# Antibody interface design against a DUF503 protein

The target is a DUF503 domain-containing protein from a Planctomycetota bacterium, and the sequence may represent just one domain.

Target: MLIAALQLELAIPWAMSLKDKRRAVKGLKERIRHRFKASTAEVGDLDLWRSAIIGVVLVGTDARVLEGCCRKIVDYVEEFPNARLEDFALEII

The binder is an antibody Fv, numbered sequentially along each chain.

Starting design: VH: EVQLQQSGAELVKPGASVKISCKASGYTFTRSKINWVKQSRGKSLEWIGYIFPLLGYTNYNQRFKGKATLTVDKSSSTAYIQLNSLTSEDSAVYYCARGIFKNGEVKEYWGQGTSVTVSS VL: DIVMTQTTSSLSASLGDRVTISCRASQDLLIFLNWYQQKPDGTVKLLLYYAPSLESGVPSRFSGSGSGTDYSLTISNLEPEDIATYYCQQTYSKTRTFGGGTKLEIK

Backbone model:
């Protein structure tokens, strides 16, 4: 059993409150869960309104397949209109 | 100290290819995106694309698809741009730049630029 | 592509002056806008990001403002080292674009 831990680092420079940030990323979290069958949560920068770190976890049996899924998730996030993907990290355990 | 050192100037013939290197030093290479920017003589800066070293994930300006190929070599902490089927319109200075995003803040480091001259 | 317009291509000022450089976008950028300085020797550096945010080590005489489609860079108390060309760049869209640049000269 392999676990992919993907960390998405997002900028929301227009946000004026934590509520603005949560609204900006709410749809993204839900779409990742639905489209990719992934456990998804905000895991960092929780008290910063212009930055969000989103954790995404996938389970599988093949590291190359998991990397491919993570590439598709990154593709999806790059098109998201209300936040910008500035960096990401990936570990397969 | 973080530095991006680019390879030297290139004088090449039309139809040839060239590969420009951008070597990172001063710390660990595996995070952050590396951008490539073109500037023709007397013209503005033009964004070519970026690469994330971790997965080799690339995002290209549509105008440079087929012209430019971005790669990395993690073992040498070096990013590359390859330019194919060169014409006089490809004569320019090419820059690499590393962007770092942390705690909502941005920092960027730029290479010194590499001049490519395409002459017949 | 988002078109970035810097209508002033060249600008002359005296040491100690306050100058403002304008940048207009063809659509709302949600303050995803950077300012770059390019020295005559070709050296490029980021001055400001997300419109008003100063990169570390950039002097406080540089400031940025604006929102939506209209942005500006202000340089107060001009110094000789400020001789450069200044570019705006939007990072709102997947395809980044630069303005045409504003060349600043000291009288």
């Amino acid at each position: 059993m392999l676990i992919a831990a993907l960390q998405l680092e997002l900028a929301i420079p227009w946000a004026m409150s934590l509520k603005d940030k949560r609204r900006a990323v709410k749809g993204l979290k839900e779409r990742i869960r639905h489209r990719f069958k992934a456990s998804t949560a905000e895991v960092g920068d929780l008290d910063l309104w212009r930055s969000a770190i989103i954790g995404v976890v996938l389970v599988g049996t093949d590291a190359r397949v998991l990397e491919g899924c993570c590439r598709k998730i990154v593709d999806y996030v790059e098109e998201f209109p209300n936040a910008r993907l500035e960096d990401f990290a990936l570990e397969i355990i | 100290e973080v530095q991006l050192q680019q390879s030297g100037a290139e004088l090449v013939k039309p139809g040839a290819s060239v590969k420009i290197s951008c070597k990172a030093s001063g710390y660990t290479f595996t995070r952050s995106k590396i951008n490539w920017v073109k500037q023709s003589r007397g013209k503005s800066l033009e964004w070519i694309g970026y690469i994330f070293p971790l997965l080799g994930y690339t995002n290209y300006n549509q105008r440079f698809k087929g012209k430019a190929t971005l790669t990395v070599d993690k073992s040498s902490s070096t990013a590359y741009i390859q330019l194919n089927s060169l014409t006089s319109e490809d004569s320019a200075v090419y820059y690499c730049a590393r962007g770092i995003f942390k705690n909502g803040e941005v920092k960027e480091y730029w290479g010194q630029g590499t001049s490519v001259t395409v002459s017949s | 592509d988002i078109v970035m317009t810097q209508t002033t291509s060249s600008l002359s000022a005296s040491l100690g002056d306050r100058v403002t450089i304008s940048c207009r976008a063809s659509q709302d950028l949600l303050i995803f806008l950077n300012w770059y300085q390019q020295k005559p020797d070709g050296t490029v550096k980021l001055l400001l990001y997300y419109a008003p945010s100063l990169e570390s080590g950039v002097p406080s005489r540089f400031s940025g403002s604006g929102s939506g489609t209209d942005y500006s860079l202000t340089i107060s108390n001009l110094e000789p080292e400020d001789i450069a060309t200044y570019y705006c760049q939007q990072t709102y869209s997947k395809t980044r674009t630069f303005g045409g640049g504003t060349k600043l000269e000291i009288k």

The target's site spans strand residues E9–A11, S51 and R84–L90, a helical face from E67 to E79, and loops carrying P13, W14, D45 and L48. All structures and outcomes here are computed, and no affinity is measured.

## 1. Light Y50I

Light Y50, in CDR-L2, rests against target A11 and P13. Replacing it with isoleucine is predicted to weaken binding. The new residue makes no stable contact, probably because its short, branched side chain cannot reach that surface.

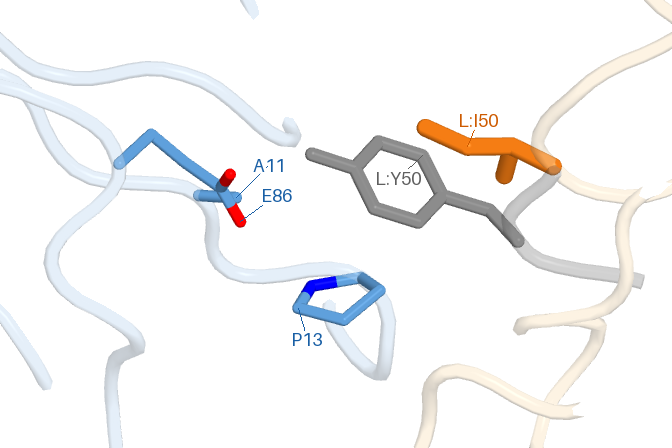
Light Y50I near target A11, P13 and E86, with the old side chain gray, the new orange and the target blue. The close-ups each come from a single predicted structure, whose polar contacts are dashed; the description keeps to bonds found in a majority of the models.

## 2. Heavy L54I, Y57V and N103V

In CDR-H2, L54 touches target A89 and L90, while Y57 lies on V74 and hydrogen-bonds to D75. N103, in CDR-H3, grazes target D45, L48 and S51.

The modelled interaction gets weaker. Heavy I54 meets target F88 and L90, V57 meets R71 and V74, and V103 meets L48. Losing the tyrosine's hydrogen bond is one plausible cost.

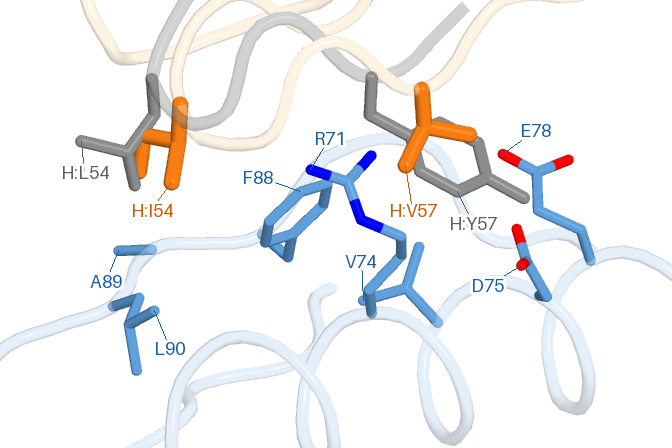
Heavy Y57V and L54I near target V74, D75, F88 and L90.

## 3. Light F32D

Light F32, in CDR-L1, contacts target A11, P13 and R84. With aspartate here, the design is more likely to bind, by the model, and becomes the running best. Light D32 keeps P13 and forms a salt bridge with R84, which probably outweighs the lost aromatic packing.

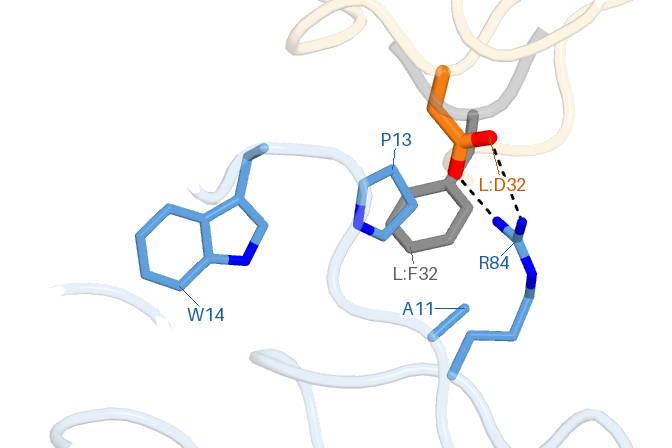
Light F32D near target A11, P13 and R84.

## 4. Heavy S32G and L54V, light Y92K

Heavy S32, in CDR-H1, hydrogen-bonds through its backbone to target D87, and heavy L54 covers F88, A89 and L90. Light Y92, in CDR-L3, only brushes R84.

The combination is a predicted gain and is carried forward. Heavy G32 preserves the backbone bond, heavy V54 keeps only F88, and light K92 has no persistent partner. Heavy L55 and Y57 gain packing on target L90 and F88 respectively, so the benefit may be indirect.

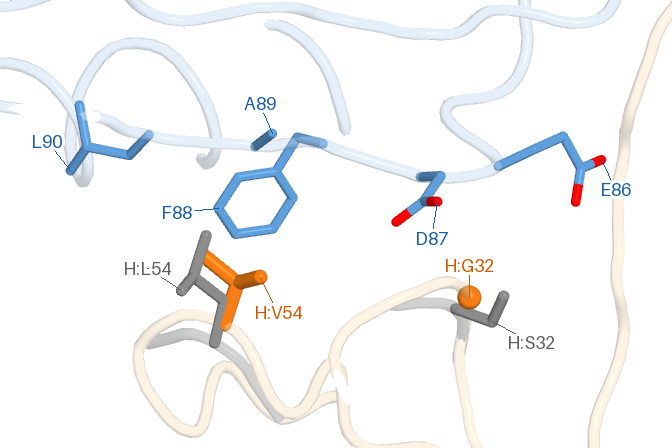
Heavy L54V and S32G near target D87, F88 and A89.

## 5. Heavy Y57W, light L30S and Y50R

Heavy Y57 spans target V74, E78 and F88 and hydrogen-bonds to D75. Light L30 touches target W14, and light Y50 touches target P13 and R50.

A large predicted loss follows. Heavy W57 shifts toward target E67, C70 and R71, abandoning D75, and heavy L55 loses its backbone bond to R71. Light S30 retains W14, but the new light arginine sits beside target R50. Both a displaced CDR-H2 and charge repulsion could contribute.

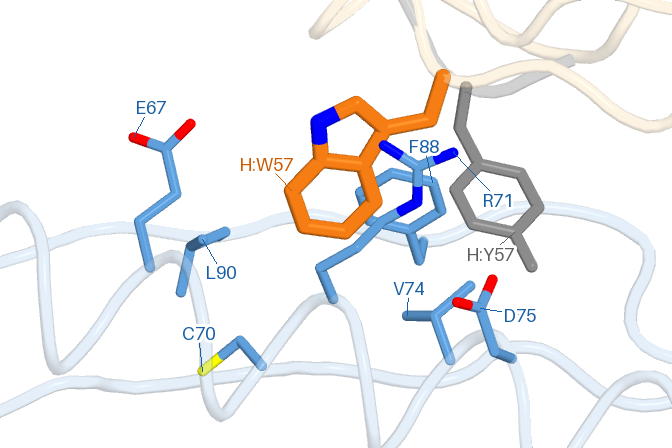
Heavy Y57W near target C70, R71, V74 and D75.

## 6. Heavy Y50I and L55Y, light T91A

Heavy Y50 hydrogen-bonds to target E78. Heavy L55 nestles among E67, R71, F88 and L90, with a backbone bond to R71, and the backbone of light T91 bonds to R84.

This design is far less likely to bind, by the model. Light A91 keeps its bond, but heavy I50 cannot hydrogen-bond to E78, and heavy Y55 stops packing on R71 and F88. Either heavy replacement could be responsible.

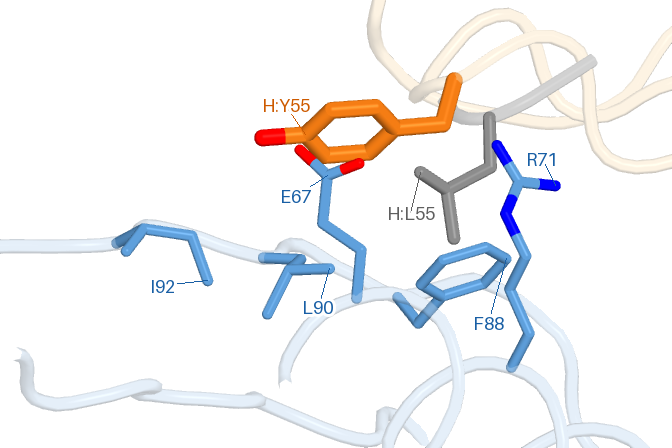
Heavy L55Y near target E67, R71, F88 and L90.

## 7. Heavy N103D

Heavy N103 makes only glancing contact with target D45 and L48. Aspartate leaves predicted binding essentially unchanged and is not retained. It brings a negative charge near D45, apparently tolerable at the interface's edge.

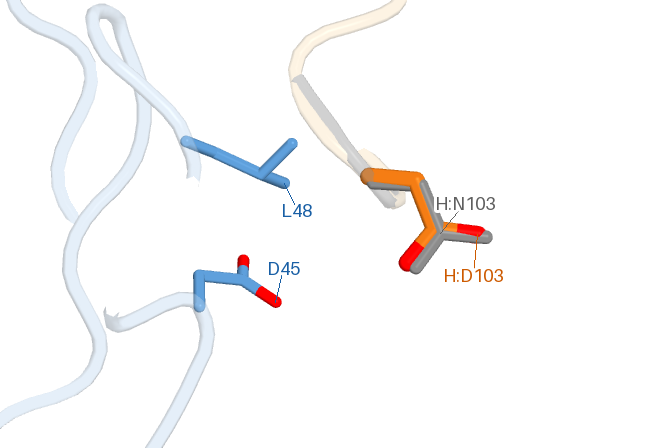
Heavy N103D near target D45 and L48.

## 8. Heavy R31Y, G32D and F101M

Heavy R31 forms salt bridges with target E9 and D87, and the G32 backbone also bonds to D87. Heavy F101 lies across target L10, A11, S51 and E86.

The set is computed to be unfavorable. Heavy Y31 merely touches A89, D32 puts like charge beside D87, and M101 loses L10. The salt bridge from heavy K33 to target E86 also disappears. A poorer charge match to this acidic patch is the likely explanation.

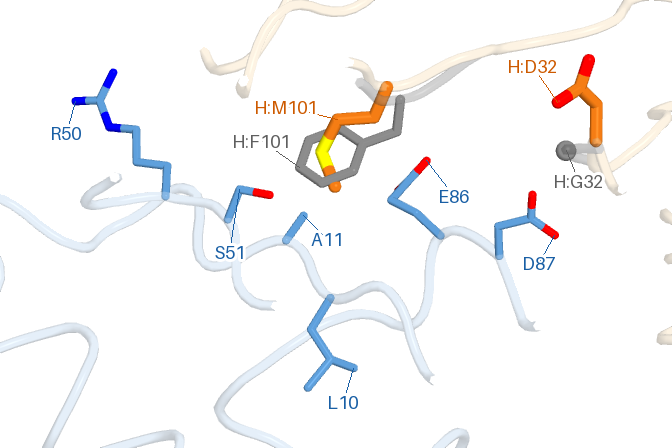
Heavy F101M and G32D near target A11, E86 and D87.

## 9. Heavy L55M

Heavy L55 sits between target E67 and R71 on the helix and F88 and L90 on the strand. The modelled interaction holds steady with methionine, and leucine stays. Heavy M55 keeps everything but E67, suggesting that a flexible aliphatic chain can fill the same space.

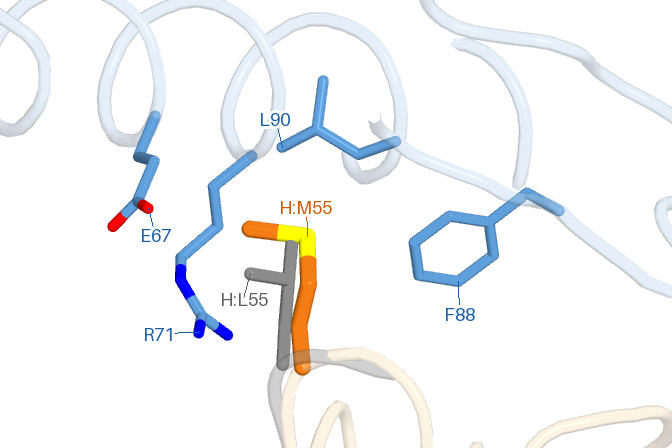
Heavy L55M near target E67, R71, F88 and L90.

## 10. Heavy L55F and N59D, light T91I

Heavy L55 occupies that same hollow, heavy N59 hydrogen-bonds to target E78, and light T91 makes its backbone bond to R84.

Together the replacements are predicted to weaken binding. Heavy F55 packs on the same residues but loses the backbone bond to R71, and heavy D59 faces E78 with like charge. Light I91 keeps its bond, so the heavy changes are the likelier causes.

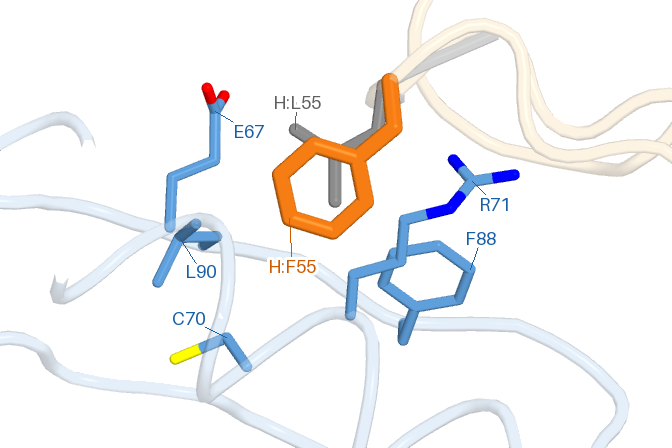
Heavy L55F near target E67, R71, F88 and L90.

## 11. Heavy G56S, light D32F and K94R

Heavy G56 has no lasting contact. Light D32 touches target P13 and pairs with R84, while light K94 pairs with E79.

The modelled interaction gets stronger, giving a new running best. Light R94 bridges both D75 and E79 and lies against E78, the restored light F32 covers A11, P13, A83 and R84, and heavy S56 skims R71. Arginine's broad charged group plausibly suits the acidic helix, although its contribution is not isolated.

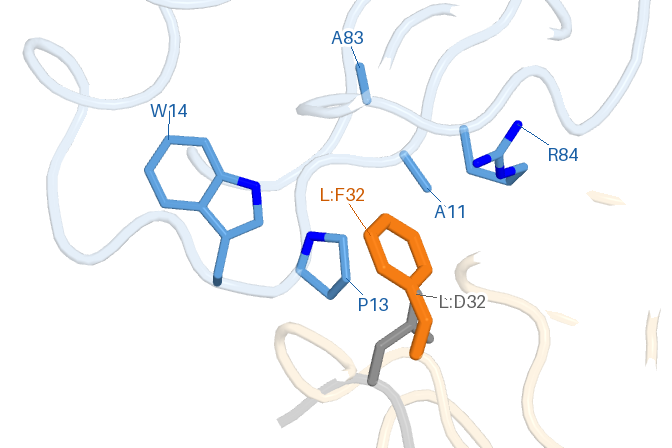
Light D32F near target A11, P13, A83 and R84.

## 12. Heavy F29L and N103D, light I31L

Heavy F29 makes no steady contact, heavy N103 grazes target D45, L48 and S51, and light I31 rests on P13 and W14.

The step is computed to be favorable, and all its replacements are kept. Heavy L29 remains out of contact, heavy D103 approaches D45, light L31 retains only P13, and heavy F101 regains S51. These contacts do not readily explain the gain, and N103D alone was neutral earlier.

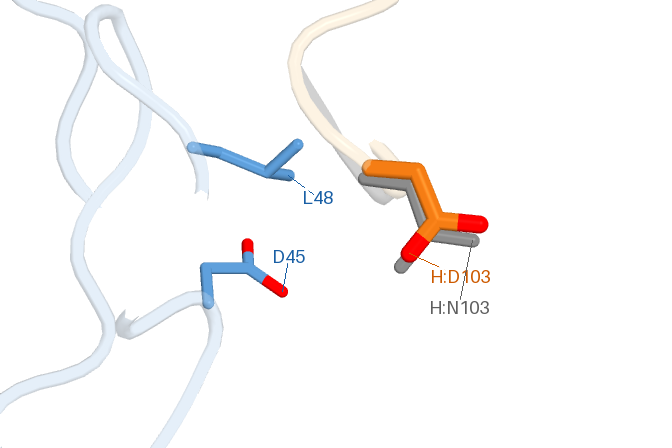
Heavy N103D near target D45 and L48.

## 13. Heavy F101Y, light F32Y and Y50L

Heavy F101 covers target E9–A11, S51 and E86, and light F32 covers P13, A83 and R84. Light Y50 touches A11 and P13 and hydrogen-bonds to E86.

Predicted binding barely moves, so the running best stands. Heavy Y101 hydrogen-bonds to S51 and the L10 backbone, and light Y32 to the backbone of A11 and R84. Light L50 keeps its packing but loses E86. The new bonds may only offset that loss and the cost of burying hydroxyls.

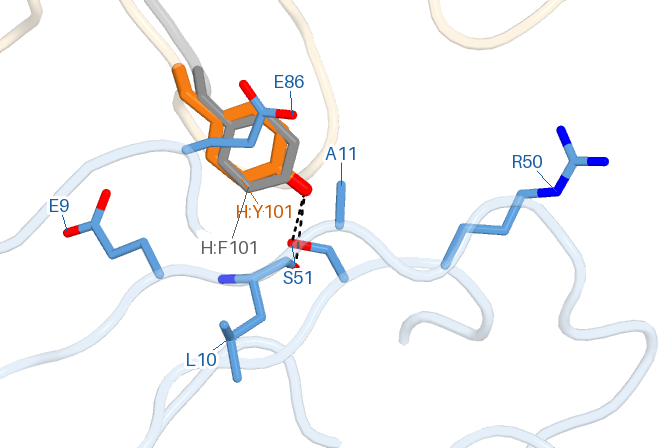
Heavy F101Y near target L10, A11, S51 and E86.

## 14. Heavy L55V, light F32M and T91N

Heavy L55 fills the hollow by target R71 and F88, light F32 lies on P13, A83 and R84, and light T91 bonds to R84.

The result is a predicted loss, although each new residue keeps its predecessor's partners. Elsewhere, heavy Y57 loses target R71 and E78, and heavy R31 loses a bond to the F88 backbone. A looser overall fit is possible, but the cause is unclear.

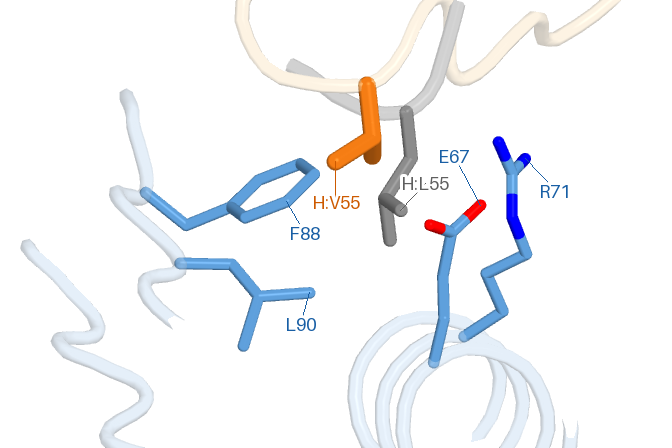
Heavy L55V near target E67, R71, F88 and L90.

## 15. Heavy L55N, light L30V and L31F

Heavy L55 contacts target E67, R71, F88 and L90, while light L30 and L31 touch W14 and P13 respectively.

By the model, this variant is less likely to bind. Light V30 keeps W14 and light F31 adds it, but heavy N55 packs only on F88, though its backbone bond survives. A polar amide probably suits this largely hydrophobic hollow poorly.

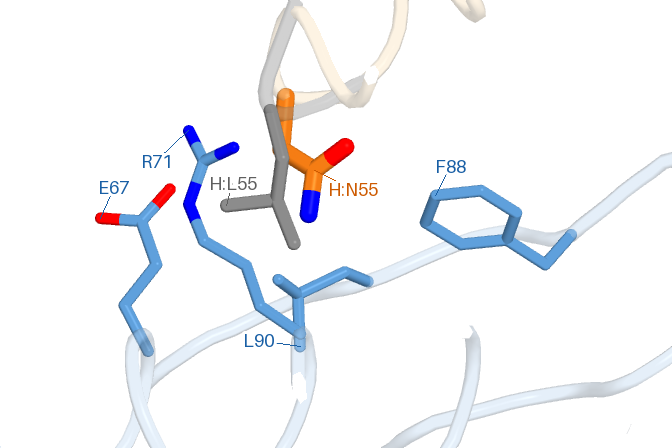
Heavy L55N near target E67, R71, F88 and L90.

## 16. Heavy F101K

Heavy F101 lies over target E9–A11, S51 and E86. Lysine makes no appreciable difference to the modelled interaction and is not adopted. It touches E86 and hydrogen-bonds to S51 and the L10 backbone, so polar contacts seem able to replace the ring's packing.

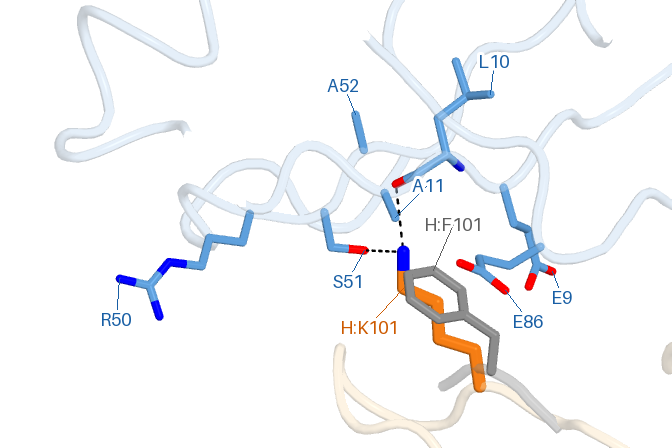
Heavy F101K near target L10, S51 and E86.

## What the target wants from a binder

The best design comes from step 12 and is far more likely to bind than the start, by the model. It carries heavy F29L, S32G, L54V, G56S and N103D, with light I31L, Y92K and K94R.

Best design: VH: EVQLQQSGAELVKPGASVKISCKASGYTLTRGKINWVKQSRGKSLEWIGYIFPVLSYTNYNQRFKGKATLTVDKSSSTAYIQLNSLTSEDSAVYYCARGIFKDGEVKEYWGQGTSVTVSS VL: DIVMTQTTSSLSASLGDRVTISCRASQDLLLFLNWYQQKPDGTVKLLLYYAPSLESGVPSRFSGSGSGTDYSLTISNLEPEDIATYYCQQTKSRTRTFGGGTKLEIK

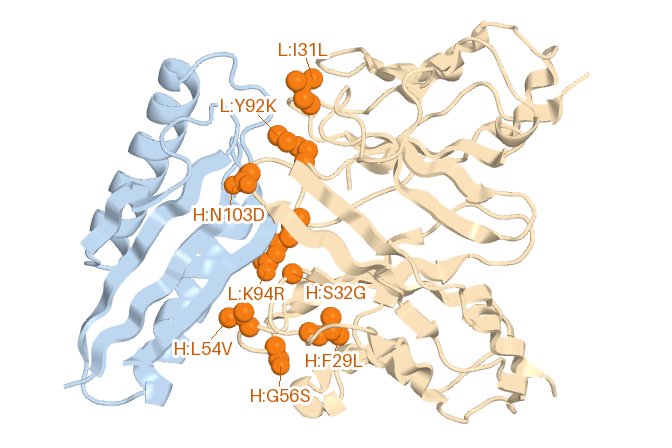
The final complex, with the target pale blue, the binder pale orange and side chains that differ from the start as orange spheres.

The predictions favor positive charge opposite the target's acidic patches: heavy R31 at E9 and D87, heavy K33 at E86, and light R94 at D75 and E79. In CDR-H2, they favor F52 on the target's E86–F88 strand, leucine or methionine at 55, and tyrosines at 50 and 57 that hydrogen-bond to E78 and D75. Light 50 appears to need enough reach to meet target A11 and P13.

Other positions allow more choice. Heavy 101 accepts phenylalanine or lysine, and light 32 can meet target R84 with either aspartate or an aromatic ring.

The predictions disfavor isoleucine at light 50. With less certainty, because these replacements come in groups, they also argue against aromatic, small or polar residues at heavy 55, valine or tryptophan at heavy 57, and like charges beside target R50, E78 or D87.